The target was a bacterial protein of the YdeI/OmpD-associated family.

Target sequence: MASTNRRDKNGRLKRKPVEMTPDIKQALESAGLRADFDHRPPHQRNEYVAWVTRADHPDIRAKRLNQMLDELGKGGLYMRADDPASRK

Starting nanobody (VHH), numbered sequentially along the chain: QLQLVESGGGLVQAGGSMRLSCAASGTISGLTVGWHRQAPGKQRELVARIIRDRTNYDDSVKGRFTISRDNTKNTVYLQMNSLKVEDTAVYYCAALQIVAGRGVVITEYWGQGTQVTVSS

This is the structural model for those sequences.
């Protein structure tokens, strides 16, 4: 009761794992881009998942999945902006 | 239901060249298409991928292999140059389709493969 494993030394919540839905997992693995995704910084990984899952319609969700795969495949892109750290 | 048929494989001397074709029964312009290979006793691995006009290659083939797409023929090609004995494998074409249906529908289409044998 005196402590919890969920906080760091500064009292902030530890970073939560990326919650990957089955369709995102299948898309990444089928495209051979799972390693590319895993090597992105945590904030990018979280935002890609959140962005895809908050789509309100299957057409929009499919487009977002395809965009994520395109950016991971090319490298150097994140949400249509330059990302020098992932350049291939 | 998309069908993929690979062709162009065979026997080639090390240092030689070979071009594989993947003919699709329908449009592939919006699909992720890749070439995979499986050597005996090994796991299948992605060799090259094309998404629209963007290409990506495994490090082991970069600079030697080129993937390209002809949307008017619904065909994807793999030009393989400077072939090595280590390139010997069954080569598969695969397409990934992500579309709306009942939710998001993700479908993989696979060809039956074409053997490439590189002799020393």
């Amino acid at each position: 009761m005196a402590s919890t494993n969920r906080r760091d030394k500064n009292g902030r919540l530890k970073r939560k794992p990326v919650e990957m839905t089955p369709d995102i997992k299948q898309a990444l693995e089928s495209a051979g881009l799972r390693a590319d995704f895993d090597h992105r910084p945590p904030h990018q990984r979280n935002e890609y998942v959140a962005w895809v899952t908050r789509a309100d319609h299957p057409d929009i969700r499919a487009k977002r999945l395809n965009q994520m795969l395109d950016e991971l495949g090319k490298g150097g892109l994140y949400m249509r902006a330059d990302d020098p750290a992932s350049r291939k | 239901q998309l069908q993929l048929v690979e062709s162009g494989g065979g026997l080639v001397q090390a240092g030689g060249s070979m071009r594989l074709s993947c003919a699709a029964s329908g449009t592939i312009s919006g699909l992720t298409v890749g070439w995979h290979r499986q050597a005996p006793g090994k796991q299948r691995e992605l060799v090259a991928r094309i998404i629209r006009d963007r290409t990506n290659y495994d490090d082991s083939v970069k600079g030697r292999f080129t993937i390209s797409r002809d949307n008017t023929k619904n065909t994807v090609y793999l030009q393989m140059n400077s072939l090595k004995v280590e390139d010997t494998a069954v080569y598969y074409c695969a397409a990934l389709q992500i579309v709306a249906g009942r939710g998001v529908v993700i479908t993989e289409y696979w060809g039956q493969g074409t053997q490439v044998t590189v002799s020393s």

All structures and changes in binding described here were predicted by computation, and none was measured.

The first step was Ile51→Leu in the binder's CDR2, where the isoleucine rested against target Asp70. The variant was inferior to the starting design by the score, and it could not be placed reliably on the target. Since leucine matches isoleucine in size and differs in where it branches, the position was probably sensitive to shape.

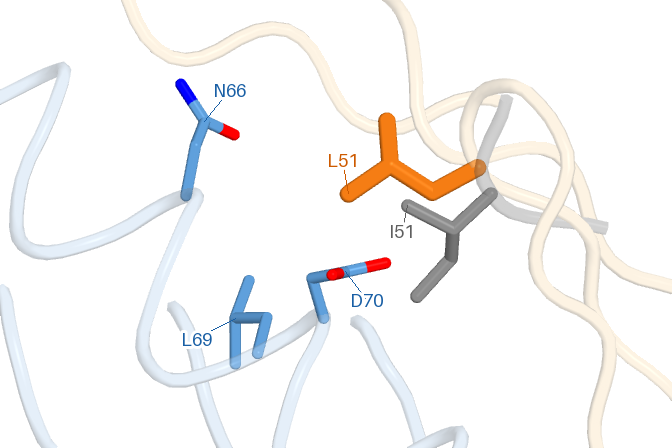
Ile51→Leu, with the old side chain in gray, the new one in orange, and target Asn66, Leu69 and Asp70 in blue. These views use one predicted model apiece and draw its polar contacts as dashes; a bond that most other predictions lack is treated as absent in the text.

The second step, again from the starting design, was Arg49→Asp. This CDR2 arginine donated a hydrogen bond to the backbone of target Ala31 and lay against target Leu33. Predicted affinity decreased sharply. No dependable binding geometry emerged, but aspartate is much shorter and cannot donate such a bond when ionized, so it plausibly replaced neither interaction.

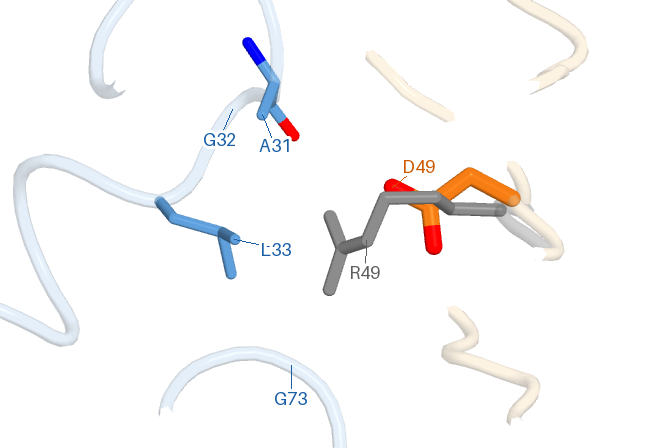
Arg49→Asp, overlaid on the earlier design's pose, with target Ala31, Gly32, Leu33 and Gly73.

Arg49→Tyr/Leu96→Gln altered the same arginine along with a CDR3 leucine that sat against target Ser30 and Ala31. The pair was predicted to be strongly deleterious, and the arrangement of the complex was uncertain. Loss of the arginine's hydrogen bond, a polar amide in place of a nonpolar contact, or both could have been responsible.

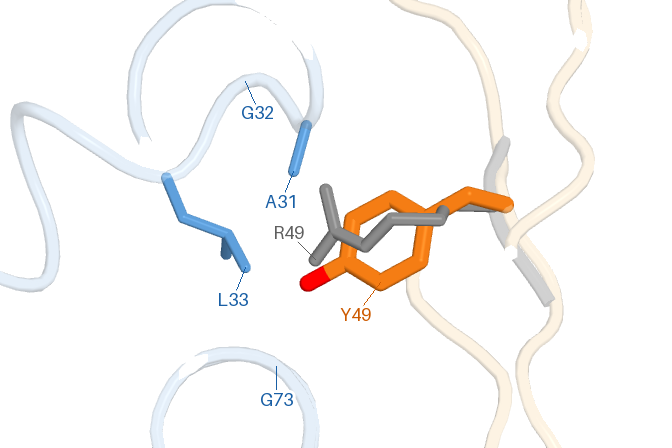
Arg49→Tyr, superimposed on the earlier design's pose, near target Ala31, Gly32, Leu33 and Gly73.

Thr32→Ile changed a CDR1 residue that had no consistent contact with the target. Predicted affinity increased, and this variant became the current lead. Binder Ile32 reached target Ala31 and Leu69, both nonpolar. Exchanging a hydroxyl for a larger hydrocarbon group probably extended the hydrophobic contact while preserving the branching that threonine and isoleucine share.

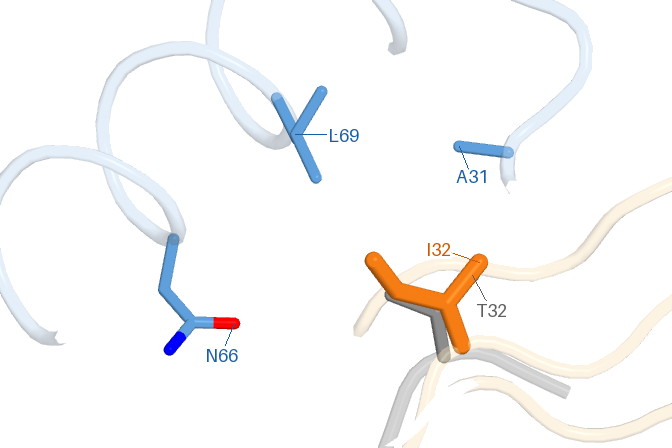
Thr32→Ile beside target Ala31, Asn66 and Leu69.

With Ile32 carried forward, Leu96→Ser changed only the CDR3 leucine that covered target Ser30 and Ala31. It was predicted to diminish binding greatly. The model offered no trustworthy placement, although a small polar serine would be expected to leave much of that surface uncovered. This reading also fitted the earlier variant containing Gln96.

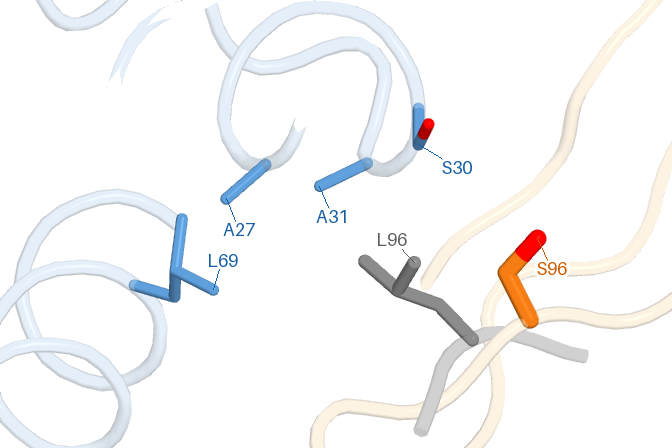
Leu96→Ser with target Ala27, Ser30, Ala31 and Leu69.

The next step was Ile98→Leu/Ile106→Ala, both in CDR3. Ile98 nestled against target Ala62 and Leu65 while its backbone hydrogen-bonded to target Asn66, and Ile106 lay along target Asp23, Gln26 and Ala27. By the score, the variant was far inferior to the current lead. Its contacts could not be assigned with confidence. Altered branching at one site and lost bulk at the other may each have loosened the fit against the target's helices.

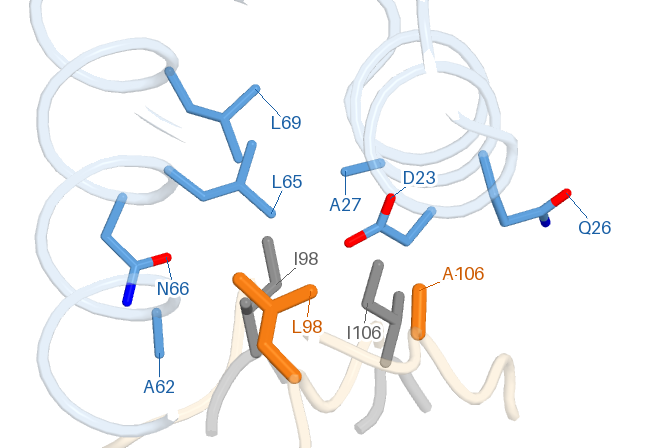
Ile98→Leu/Ile106→Ala among target Asp23, Gln26, Ala27, Ala62, Leu65 and Asn66.

In Ile51→Glu/Asn56→Pro, the CDR2 isoleucine next to target Asp70 was exchanged together with an asparagine that only grazed target Gly73 and Lys88. Predicted affinity decreased steeply, and no binding mode was well defined. Glutamate could have been repelled by target Asp70, and proline could have strained the binder's backbone, but this step did not separate the two effects.

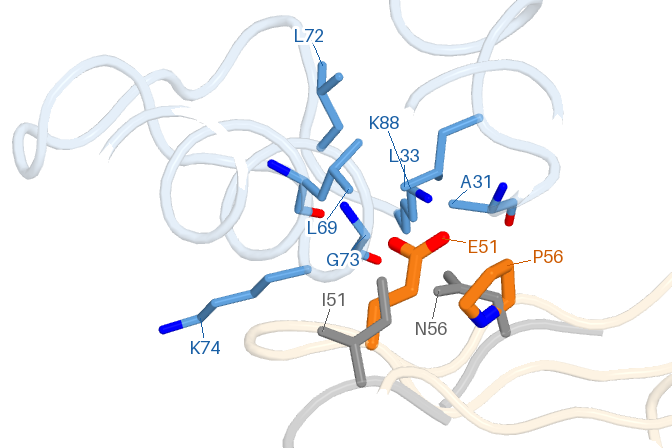
Ile51→Glu/Asn56→Pro, overlaid on the earlier design's pose, with target Leu33, Leu69, Gly73, Lys74 and Lys88.

Arg52→Asn/Ala100→Gly replaced a CDR2 arginine that formed a salt bridge with target Asp70 and a CDR3 alanine that contacted target Pro58 and Asp59. The combination was predicted to be beneficial, and both changes entered the current lead. Asn52 hydrogen-bonded to target Asp70, whereas Gly100 only brushed target Pro58, Asp59 and Ala62. Elsewhere, binder Arg54 settled against target Asp70, and binder Ile32 lost its contact with target Ala31. A compact hydrogen-bonding group or a more flexible CDR3 might explain the gain, but neither change was tested alone.

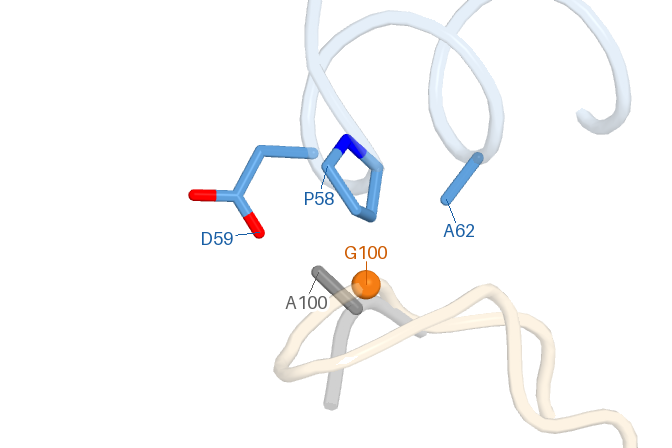
Ala100→Gly next to target Pro58, Asp59 and Ala62.

Arg54→Asn followed in CDR2. The arginine lay against target Asp70 and Lys74, forming a salt bridge with the former while holding its positive charge near the latter. The change was predicted to boost binding greatly and was carried forward. Asn54 kept the contact with target Lys74 but had no salt bridge. Relief of the repulsion from lysine probably outweighed the lost attraction, a reminder to judge a salt bridge together with the charges around it.

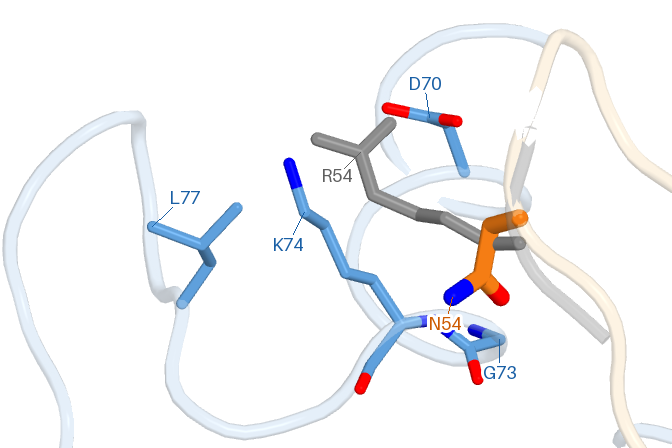
Arg54→Asn with target Asp70, Gly73, Lys74 and Leu77.

Gly100→Glu added a side chain where the binder's glycine skimmed target Pro58, Asp59 and Ala62. The result was far inferior to the current lead by the score. Glu100 pressed against target Asp59, and binder Asn54, Ile98 and Val104 gained contacts with target Gly73, Asn66 and Ala62, respectively. Bringing two carboxylates together, and perhaps losing glycine's backbone freedom, likely cost more than those contacts supplied.

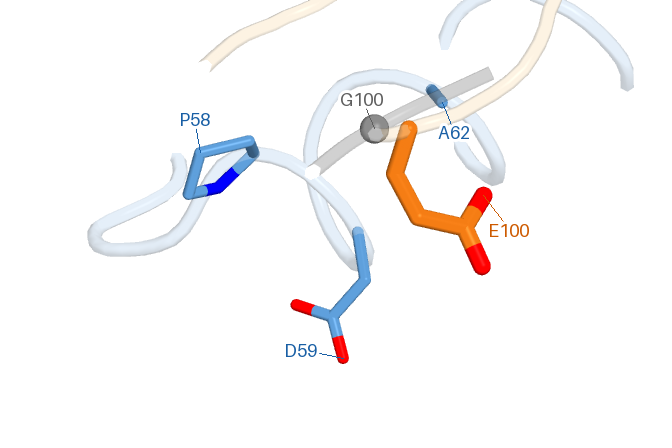
Gly100→Glu near target Pro58, Asp59 and Ala62.

Asn52→Tyr exchanged the CDR2 amide that hydrogen-bonded to target Asp70 for an aromatic ring. Predicted affinity decreased markedly. Tyrosine still lay against the aspartate, but the hydrogen bond was gone. Both arginine and asparagine had offered that carboxylate a polar partner, so covering it without one was a plausible penalty.

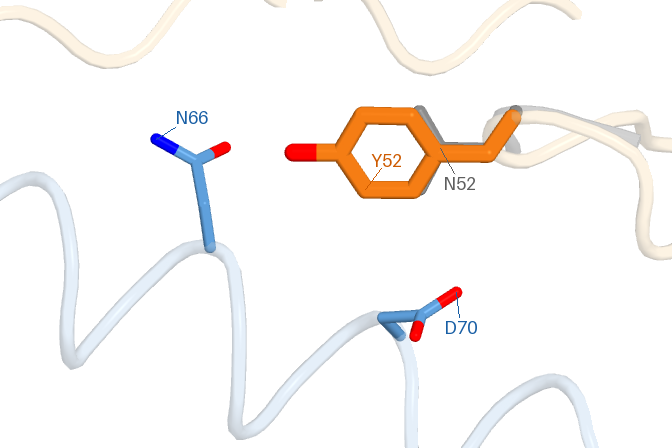
Asn52→Tyr beside target Asn66 and Asp70.

Ile51→Val shortened the binder side chain resting on target Asp70 by one carbon. This was predicted to be highly deleterious. Valine made only marginal contact with the aspartate, suggesting that isoleucine's branching was not enough without its reach.

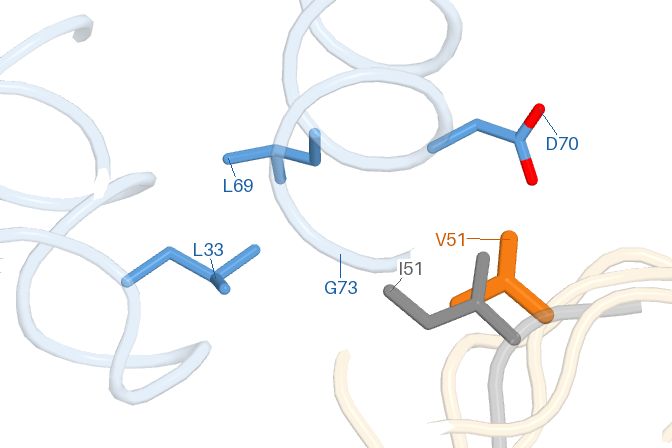
Ile51→Val with target Leu33, Leu69, Asp70 and Gly73.

Ile106→Leu reshaped the CDR3 side chain lying along target Asp23, Gln26 and Ala27. The change was predicted to diminish binding. Leucine touched the same residues, so the contacts did not explain the decrease, although a subtle difference in fit was possible.

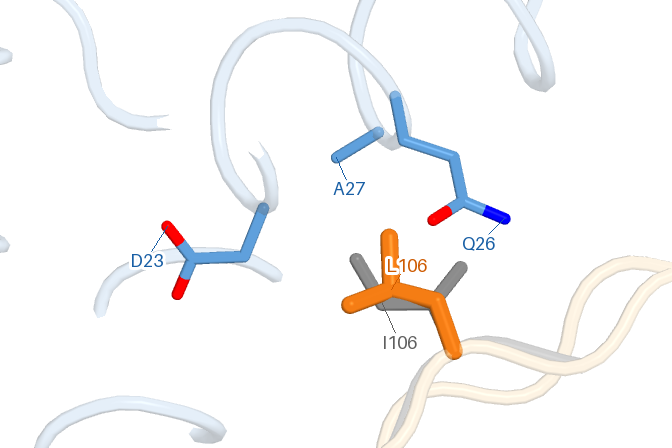
Ile106→Leu alongside target Asp23, Gln26 and Ala27.

Val99→Tyr enlarged a CDR3 residue that made only glancing contact with target Ala62. It was predicted to be roughly neutral, and the current lead kept its valine. Tyrosine met the alanine just as lightly, so the extra bulk apparently lay outside the interface.

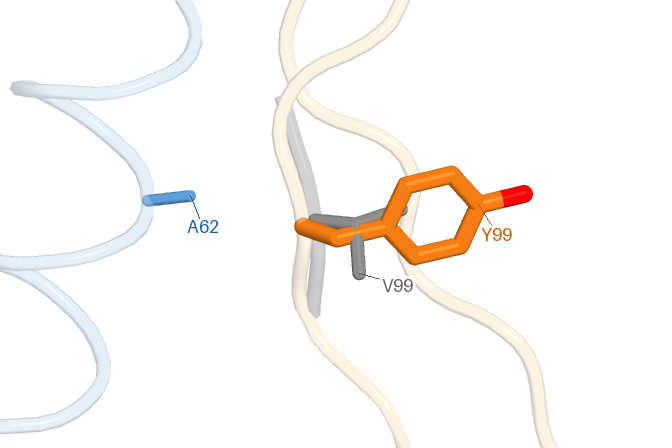
Val99→Tyr near target Ala62.

Ile51→Trp placed a large aromatic group where the binder's isoleucine met target Asp70. Predicted affinity decreased by a wide margin. Tryptophan spread across target Asn66, Leu69 and Asp70, and binder Asn54 gained a hydrogen bond to that aspartate, so the contacts alone did not account for the loss. Taken with leucine and valine, the result suggested a site closely matched to isoleucine's size and shape.

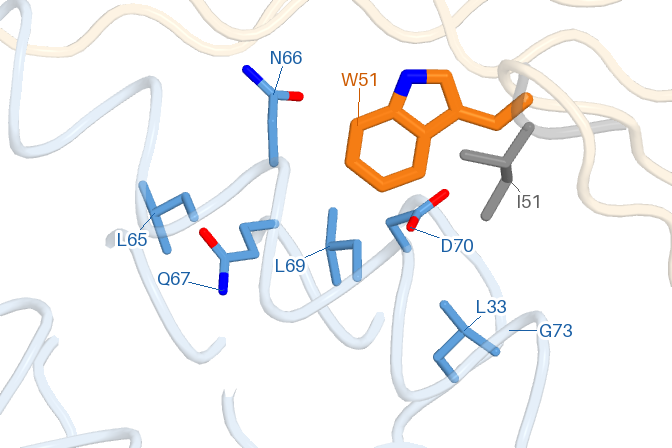
Ile51→Trp among target Leu33, Leu65, Asn66, Leu69, Asp70 and Gly73.

Asn56→Arg/Ile98→Val combined changes in CDR2 and CDR3. Asn56 was in faint contact with target Gly73 and Lys88, while Ile98 sat on target Ala62 and Leu65 with its backbone bonded to target Asn66. The variant was much inferior by the score. Arg56 formed a salt bridge with target Asp36 but also approached the positive charge of target Lys88. Val98 retained the isoleucine's contacts and also leaned on target Asn66. Binder Asn54 gained contact with target Gly73, while binder Arg49 no longer touched target Leu33 or lay near target Lys88. The new repulsion, the disturbance of Arg49 or the smaller valine could each have contributed.

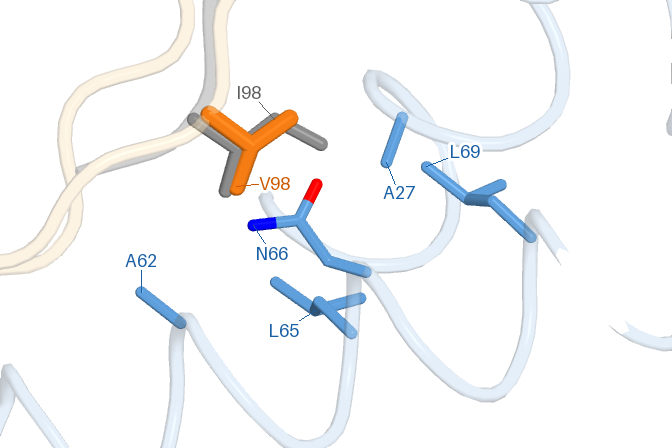
Ile98→Val with target Ala27, Ala62, Leu65, Asn66 and Leu69.

Val104→Trp replaced a CDR3 valine tucked against target Pro58 and Arg61. It was predicted to diminish binding severely. The binder's position on the target was left uncertain, but the indole ring may have been too large for the space that valine occupied.

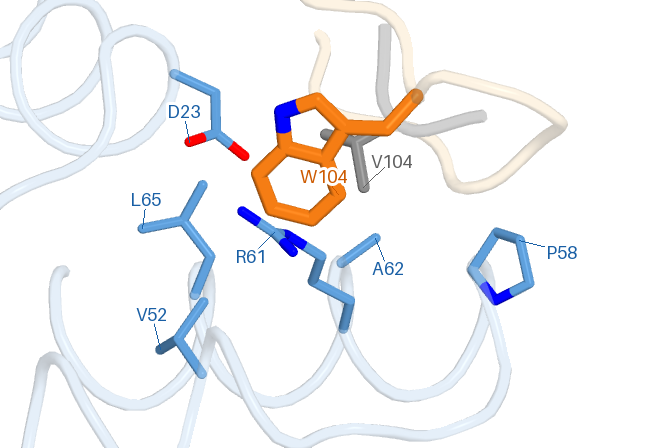
Val104→Trp with target Asp23, Val52, Pro58, Arg61, Ala62 and Leu65.

The best design overall carried Thr32→Ile/Arg52→Asn/Arg54→Asn/Ala100→Gly. It was far superior to the starting nanobody by the score, and its interface was modelled with confidence.

Final sequence: QLQLVESGGGLVQAGGSMRLSCAASGTISGLIVGWHRQAPGKQRELVARIINDNTNYDDSVKGRFTISRDNTKNTVYLQMNSLKVEDTAVYYCAALQIVGGRGVVITEYWGQGTQVTVSS

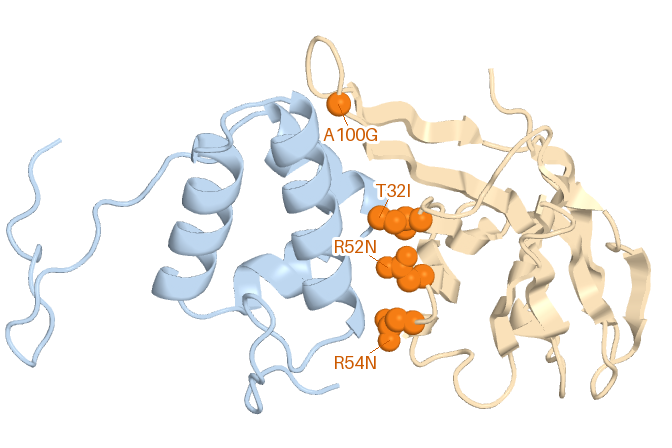
The whole final complex, with the target in pale blue, the binder in pale orange and the side chains that differ from the start as orange spheres.

Against this target, the predictions favored medium-sized aliphatic side chains fitted closely to the helices. In the binder's CDR3, these were Leu96 on target Ser30 and Ala31, Ile98 on target Ala62 and Leu65, Val104 on target Pro58 and Arg61, and Ile106 on target Asp23, Gln26 and Ala27, although Ile98 was never varied alone. Binder Ile32 added a nonpolar contact with target Leu69, and binder Ile51, against target Asp70, was preferred to every replacement tried.

Around these residues, the predictions favored keeping binder Arg49 to bond with the backbone of target Ala31, and small neutral amides at binder positions 52 and 54, facing target Asp70 and Lys74. Glycine suited binder position 100 far better than glutamate, though its advantage over alanine was not isolated. Hydrogen bonds from the backbone of binder Gly101 to target Asp59 and from binder Glu108 to target Ser30 completed the modelled interface but went untested.

The predictions argued against a negative charge beside target Asp59, a positive charge beside target Lys74, large aromatic rings at binder positions 51, 52 and 104, and shrinking or rebranching the closely fitted aliphatic residues. Matching local shape and charge appeared to matter more to predicted binding than simply adding contacts.